The target was a DUF2513 domain-containing protein from Alphaproteobacteria, possibly a single domain of the full protein. Its site was a largely helical surface, with a stretch rich in polar and charged residues beside a more hydrophobic patch. A 77-residue minibinder met this surface through its first and third helices. Every structure here was predicted, and every binding outcome was computed from those predictions rather than measured.

Target sequence: MKRDDEYIRQLLLDLEASEETDLVSTLLISSDEEQEKQYYHLQLLCDAALMKEVQTGVFRMTNQGHDFVSAIRSDTVWKKTKTGAGKLGGVSLEILRDIATAYIKDEVKKVLGISLP

Starting binder: SAEERLEQTLVDDLYAQLRGYMPGLSEKEAKEMIRRIVQREFRKMKEAGEPLDYDPLFFDSLKAVVEEIGKMIAANQ

Structure prediction before any mutation:
Amino acid sequence: MKRDDEYIRQLLLDLEASEETDLVSTLLISSDEEQEKQYYHLQLLCDAALMKEVQTGVFRMTNQGHDFVSAIRSDTVWKKTKTGAGKLGGVSLEILRDIATAYIKDEVKKVLGISLP
Amino acid sequence: SAEERLEQTLVDDLYAQLRGYMPGLSEKEAKEMIRRIVQREFRKMKEAGEPLDYDPLFFDSLKAVVEEIGKMIAANQ
């Protein structure tokens, strides 16, 4: 199964907007494709430290995950992040996070740099 | 309300991205400053007849908060 970054973005946005602090997700022999897709992406998110499996099949978002969401909630930032990742031929989730935050840091530098003689 | 939720989301997101530029402020102090600026940007949008949309408000508020941080740094030398 290939990583689906739009699915990841929406999963994280939905989880943060939820009143629940934890997501329960386990694979069963009877699991459908949607459950398999969710579990796969939760594993990738844990590998990147954006989520943590606090108990078997129980996941929560980490502080790094919340920081990532705060950057990519903006459609403008997200589109720039995907464009940058595409130019690199695909990247790890850690690098994807770094691209998103770098875009915002660049905007900060434009404000401060423009204001300095 | 939807407006209150948008305001709080903007405050939290701006703090998450900008907290490293404000080491002398507590989280409470930083978020209070950011909230005042976000509320000012809301008023500007409403007075201009513009919709309250996340993306433009995020970048307008980001610019305004960064400008305020710059003033605070200059005032402390």

At the start, the binder's first helix formed salt bridges from Asp13 to target Arg73 and from Arg19 to target Asp67, with Gln17 hydrogen-bonding nearby. On the binder's third helix, Asp55 hydrogen-bonded to target Ser74 and Thr76, while Val66 lay against target Val108, Val111 and Leu112.

The first variant had methionine in place of Phe59, on the binder's third helix, and the predicted verdict was a roughly equivalent binder. Phenylalanine had rested against target Thr76 and Tyr103, whereas the slimmer methionine kept only Thr76. Binder Asp55 gained a hydrogen bond to the backbone of target Asp75 and binder Phe58 reached target Ser74, but binder Lys63 left target Val111. These shifts may have cancelled out, and the starting design remained the running best.

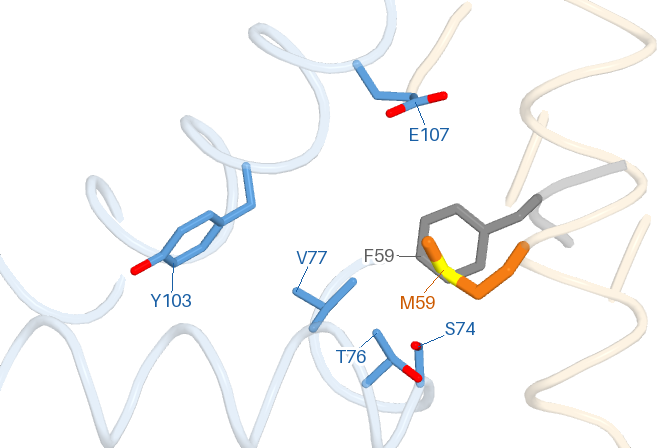
Methionine (orange) in place of binder Phe59 (gray), with target residues including Thr76, Val77 and Tyr103 in blue. In every panel, a dashed line is a polar contact in that particular model; the description keeps to bonds found in a majority of the models.

The variant with glutamine in place of Ile73 was modelled to be about as good a binder as the running best. Neither side chain, late in the binder's third helix, made steady contact with the target, which probably explained why a polar residue could stand in for a hydrophobic one. The replacement was not kept.

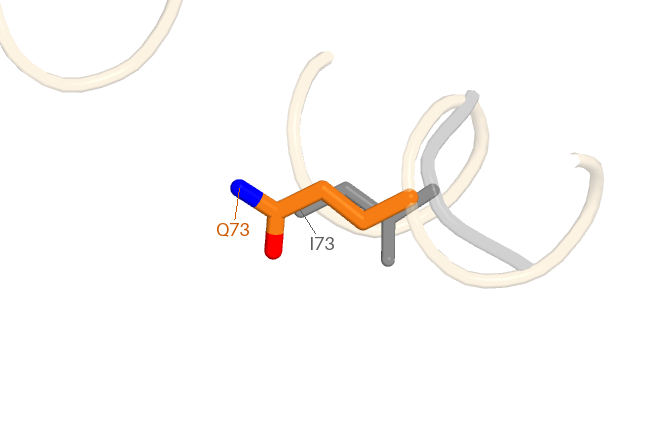
Glutamine in place of binder Ile73, with no target residue near enough to be drawn.

Introduced into the binder's third helix, methionine in place of Lys63 compromised the predicted affinity and was dropped. Both side chains lay against target Val111, so the contacts did not explain the decline. With target Glu107 nearby, this position may have been better suited to a side chain with a polar end.

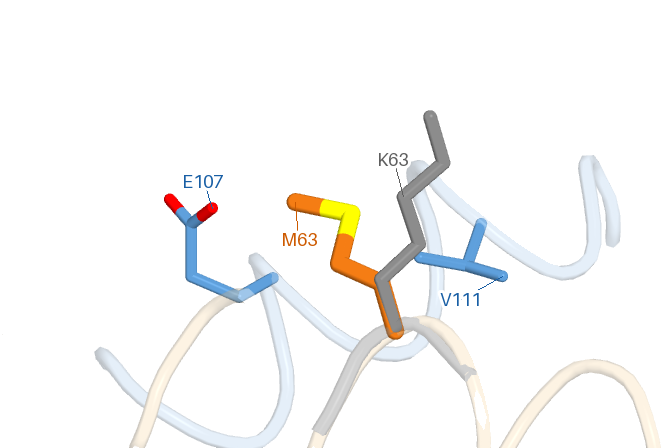
Methionine in place of binder Lys63, beside target Glu107 and Val111.

Serine in place of Leu62 was predicted to be a large setback. This third-helix leucine had only grazed target Ile104, Glu107 and Val108. Serine retained just a light touch on Ile104, and binder Lys63 lost its contact with target Val111. The leucine probably filled hydrophobic space or supported the helix in a way that a small polar residue could not.

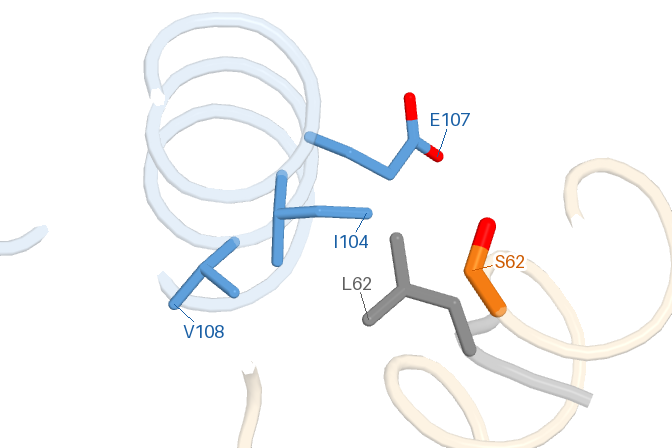
Serine in place of binder Leu62, near target Ile104, Glu107 and Val108.

When histidine was introduced in place of Val66, the prediction was much looser binding. Valine had sat against target Val108, Val111 and Leu112, and the variant could not be placed on the target with confidence. A larger, more polar ring was presumably hard to accommodate among those three aliphatic side chains.

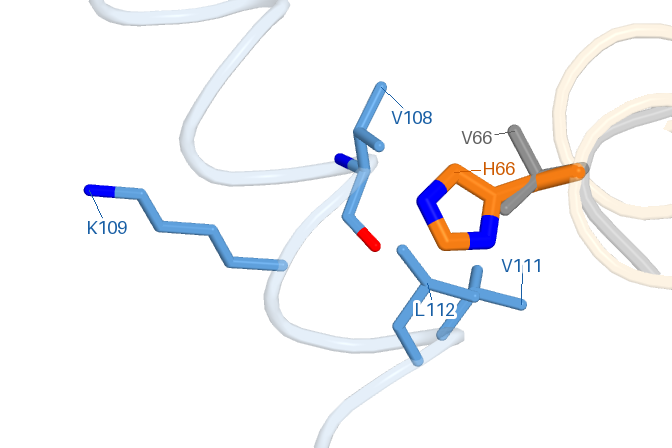
Histidine in place of binder Val66, overlaid on the earlier design's pose, with target Val108, Val111 and Leu112.

With the running best as the baseline, asparagine in place of Asp13, isoleucine in place of Tyr21 and leucine in place of Lys63 together lowered the computed affinity sharply. No reliable bound arrangement emerged. The replacements removed the charge that had paired with target Arg73, the first-helix ring that had touched target Val108 and the charged side chain beside target Val111. Their separate effects could not be told apart.

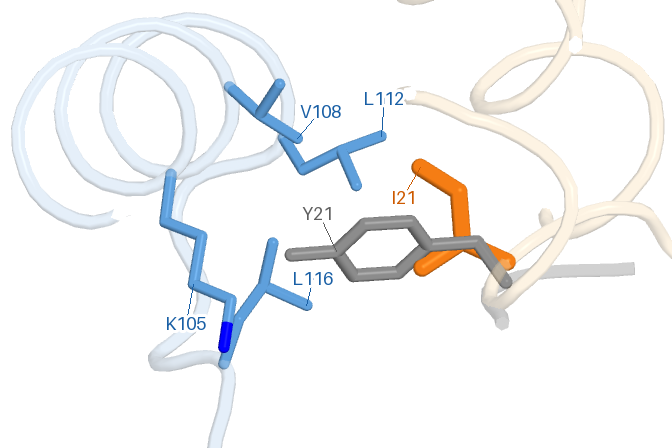
Isoleucine in place of binder Tyr21, with target Lys105, Val108, Leu112 and Leu116.

For the variant with proline in place of Arg19, lysine in place of Asp55 and valine in place of Phe59, the predicted verdict was a severely impaired binder. Its position on the target was uncertain. Proline could not keep the salt bridge to target Asp67 and tends to disrupt helices. Lysine reversed the charge facing target Ser74 and Thr76, and valine offered less reach toward target Tyr103. Any of these could have contributed.

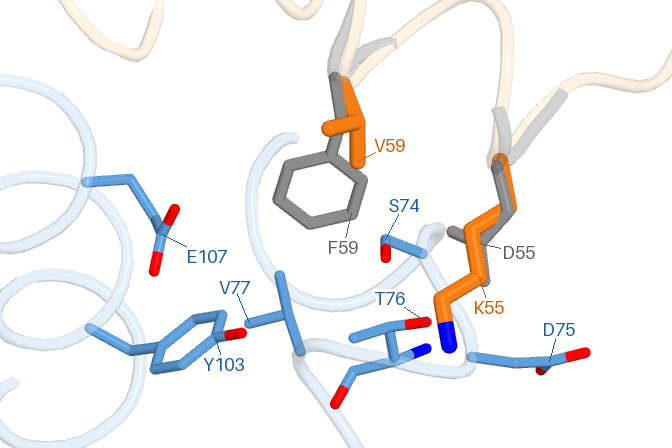
Valine in place of binder Phe59 and lysine in place of binder Asp55, overlaid on the earlier design's pose, with target Ser74, Asp75, Thr76 and Tyr103.

The variant with threonine in place of Asp13 was modelled to be a far worse binder than the running best. Aspartate had touched target Ser70 and paired with target Arg73, while the threonine variant found no dependable binding position. This single replacement suggested that the salt bridge was important, although threonine's branched shape is also an awkward fit in many helices.

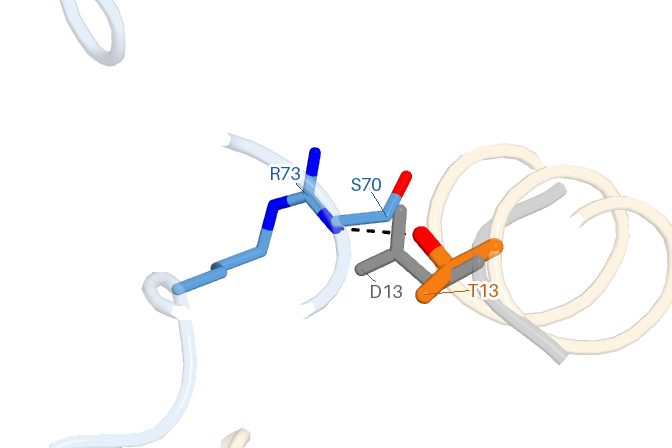
Threonine in place of binder Asp13, beside target Ser70 and Arg73.

Introduced into the binder, aspartate in place of Lys63 roughly conserved the predicted affinity. It maintained the contact with target Val111 but brought a negative charge close to target Glu107, against which binder Leu62 now packed. That gain may have offset some repulsion. A positive charge appeared unnecessary here, and the contrast with methionine suggested that polarity mattered more. Lysine stayed in the running best.

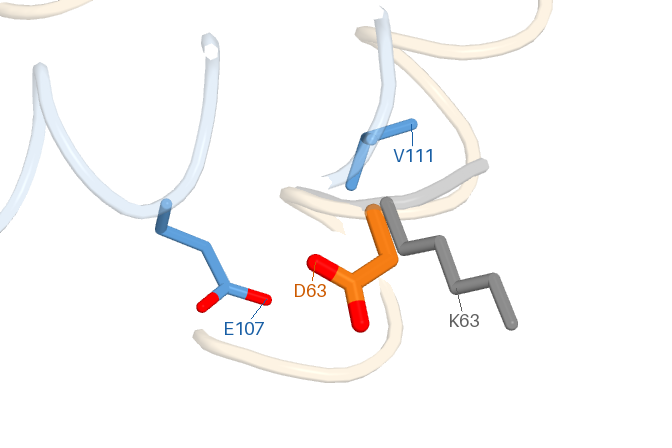
Aspartate in place of binder Lys63, beside target Glu107 and Val111.

Phenylalanine in place of Asp13 was computed to be a major setback. The ring spread across target Asp67, Ser70, Ala71 and Ile104, and new contacts appeared elsewhere, including binder Leu6 against target Arg73. However, the salt bridge was gone, binder Thr9 left target Arg73, and binder Gln17 lost its hydrogen bonds to target Ser70 and the Asp67 backbone. Extra packing apparently could not make up for this polar network.

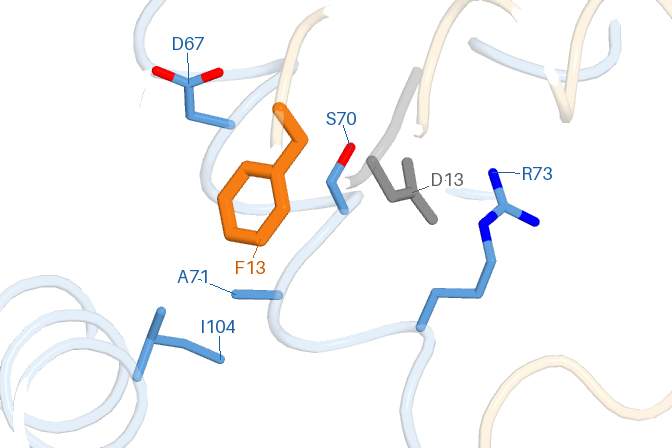
Phenylalanine in place of binder Asp13, among target Asp67, Ser70, Ala71, Arg73 and Ile104.

When alanine was introduced in place of Val66, the prediction was tighter binding. Of the valine's three target partners, alanine kept only Val111, but binder Leu18, Tyr21 and Leu62 gained contacts with target Val108, Leu112 and Ile104, respectively. A smaller side chain that favors helices may have let the surrounding residues settle closer to the hydrophobic patch. This variant became the running best.

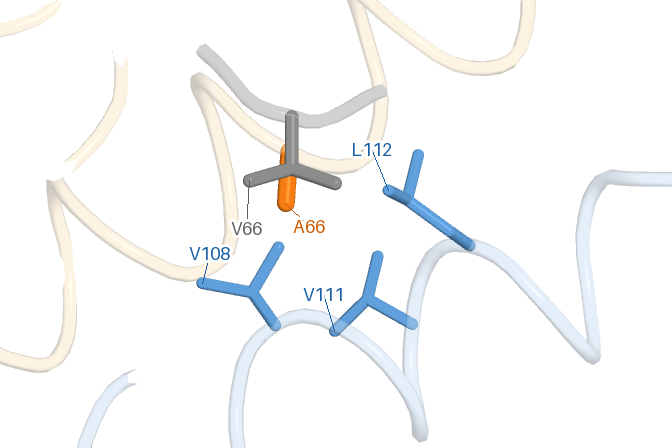
Alanine in place of binder Val66, facing target Val108, Val111 and Leu112.

Against that new baseline, phenylalanine in place of Tyr54 kept the predicted affinity about level. Either ring, early in the binder's third helix, lay against target Arg73 and Ser74, so the tyrosine hydroxyl seemed to add little. A distant contact between binder Ile73 and target Leu116 was lost without evident cost. Tyrosine was retained.

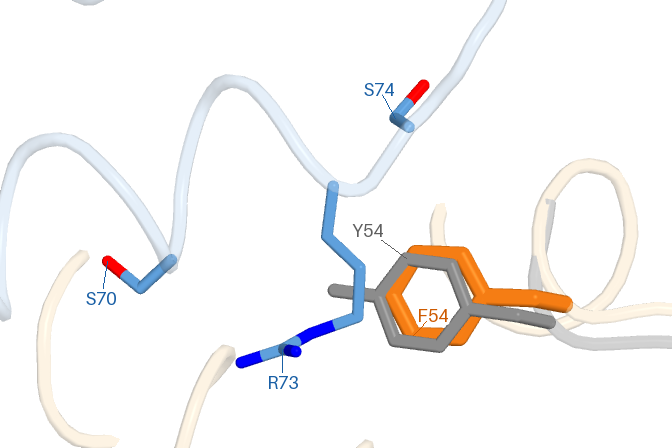
Phenylalanine in place of binder Tyr54, with target Ser70, Arg73 and Ser74.

Methionine in place of Phe59 was then tried in the binder carrying Ala66, and the predicted verdict was an improved binder. Methionine held on to target Thr76 and gave up Val77 and Tyr103. Binder Asp55 gained packing against target Asp75 and Thr76, and binder Phe58 against target Ser74, although some contacts with target Val108 and Leu112 disappeared. The flexible side chain may have eased its neighbors toward the polar stretch. Since the same replacement had been neutral alongside Val66, its benefit appeared to depend on the alanine. Both were carried forward.

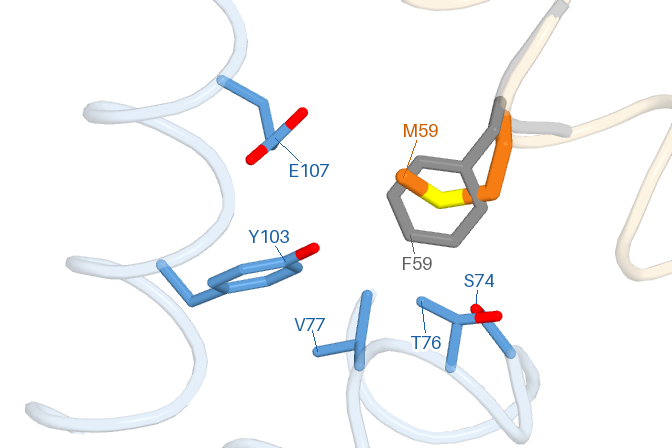
Methionine in place of binder Phe59, with target Ser74, Thr76, Val77 and Tyr103.

The variant with phenylalanine in place of Tyr21, histidine in place of Lys63 and glycine in place of Ala64 was modelled to be a better binder than the running best. Tyrosine had touched target Val108 and Leu116, whereas phenylalanine lay against Lys105, Val108 and Leu112, a plausible fit for a fully nonpolar ring. Histidine kept the contact with target Val111 and added a hydrogen bond to target Glu107. Position 64 had no steady target contact before or after, and binder Ile69 regained target Leu112. No single replacement could be credited, and all three entered the running best.

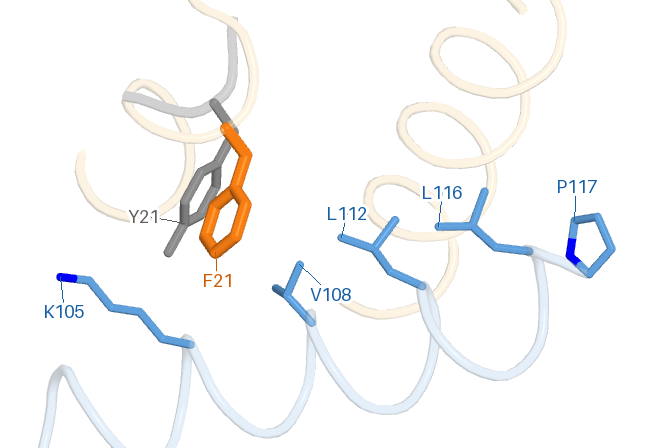
Phenylalanine in place of binder Tyr21, with target Lys105, Val108, Leu112 and Leu116.

Introduced together, isoleucine in place of Gln17, glutamate in place of Pro51 and leucine in place of Ala66 badly compromised the predicted affinity. Isoleucine packed against target Ser70, Ala71 and Ile104 but could not make glutamine's hydrogen bonds. Position 51, in a binder loop, had no steady target contact either way. Leucine touched target Val108 and Val111, as alanine by then did, but binder Phe21, Asp55 and Leu62 lost packing against target Lys105, Ser74 and Ile104, respectively. Binder Asp13 did gain a hydrogen bond to target Ser70. The missing amide and the added bulk were both plausible causes, though neither was isolated.

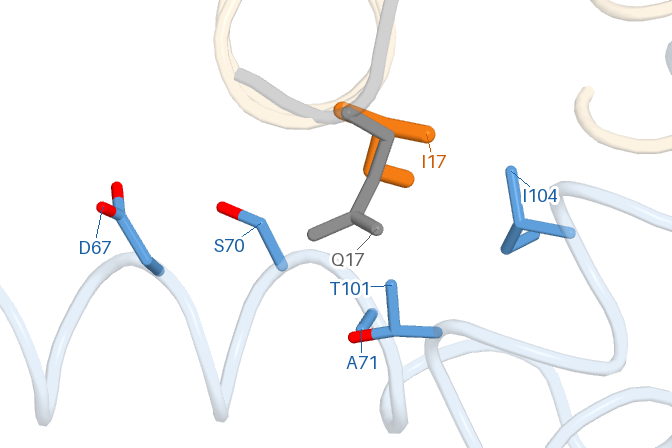
Isoleucine in place of binder Gln17, among target Asp67, Ser70, Ala71 and Ile104.

Proline in place of Asp55 was predicted to be a severe setback. Aspartate had hydrogen-bonded to target Ser74 and Thr76 and to the backbone of Asp75 and Thr76, and without it no trustworthy complex was obtained. A carboxylate is well suited to accepting bonds from such a cluster of hydroxyls and backbone amides. Proline's inability to do so was the likely problem, perhaps along with its constraint on the binder's backbone.

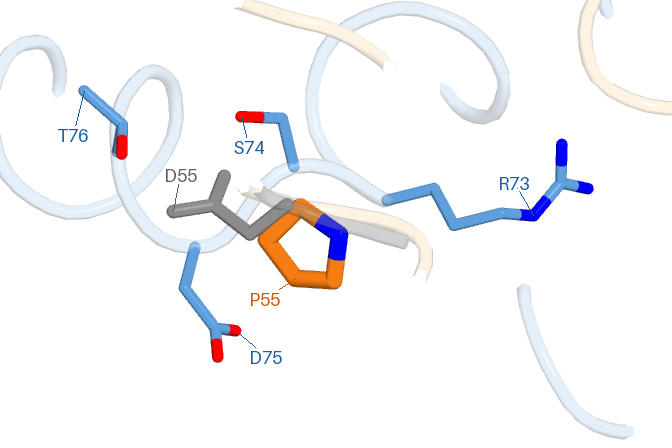
Proline in place of binder Asp55, beside target Ser74, Asp75 and Thr76.

When tyrosine was introduced in place of Asp13, methionine in place of Phe58 and arginine in place of His63, the prediction was far looser binding. The original residues had supplied the salt bridge to target Arg73, packing against target Ser74 and Ile104, and the hydrogen bond to target Glu107. The variant's placement was too uncertain to show what took over. Losing Asp13 fitted the earlier results, but the other replacements may also have hurt.

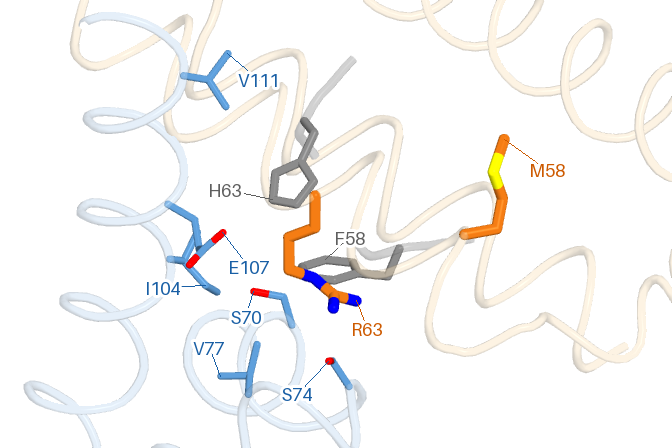
Methionine in place of binder Phe58 and arginine in place of binder His63, overlaid on the earlier design's pose, with target Ser74, Ile104, Glu107 and Val111.

The best design overall carried phenylalanine in place of Tyr21, methionine in place of Phe59, histidine in place of Lys63, glycine in place of Ala64 and alanine in place of Val66. It was predicted to bind far better than the starting design, and its interface was modelled with confidence.

Final binder: SAEERLEQTLVDDLYAQLRGFMPGLSEKEAKEMIRRIVQREFRKMKEAGEPLDYDPLFMDSLHGVAEEIGKMIAANQ

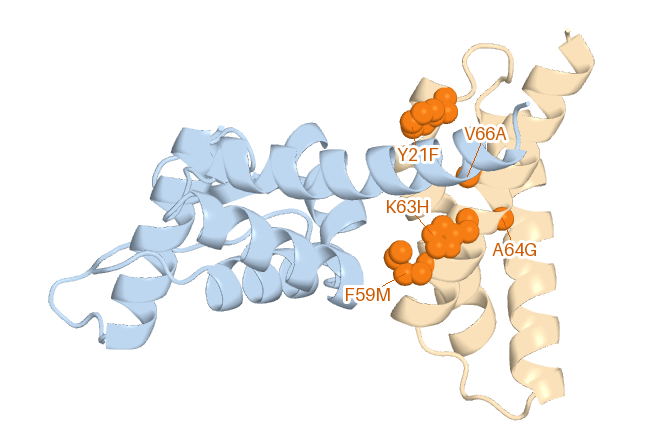
The final complex, with the target in pale blue, the binder in pale orange and the side chains that differ from the start as orange spheres.

Along the target's polar stretch, the predictions favored aspartate at binder position 13, facing target Arg73, and at position 55, facing target Ser74 through Thr76. Every variant that replaced either fared far worse. Binder Gln17 and Arg19 extended this network to target Ser70 and Asp67, though neither was changed alone. Beside them, either tyrosine or phenylalanine served at binder position 54, and the best design kept the ring of Phe58.

Over the target's hydrophobic patch of Ile104, Val108, Val111 and Leu112, the predictions favored leucine at binder position 62 and a small alanine at 66, with flexible methionine at 59 once that alanine was present. Nonpolar Phe21 and hydrogen-bonding His63 were favored as part of a set with Gly64. The predictions argued against a small polar residue at 62, methionine at 63, bulky side chains at 66, and trading the binder's salt bridges or hydrogen bonds for more hydrophobic contact.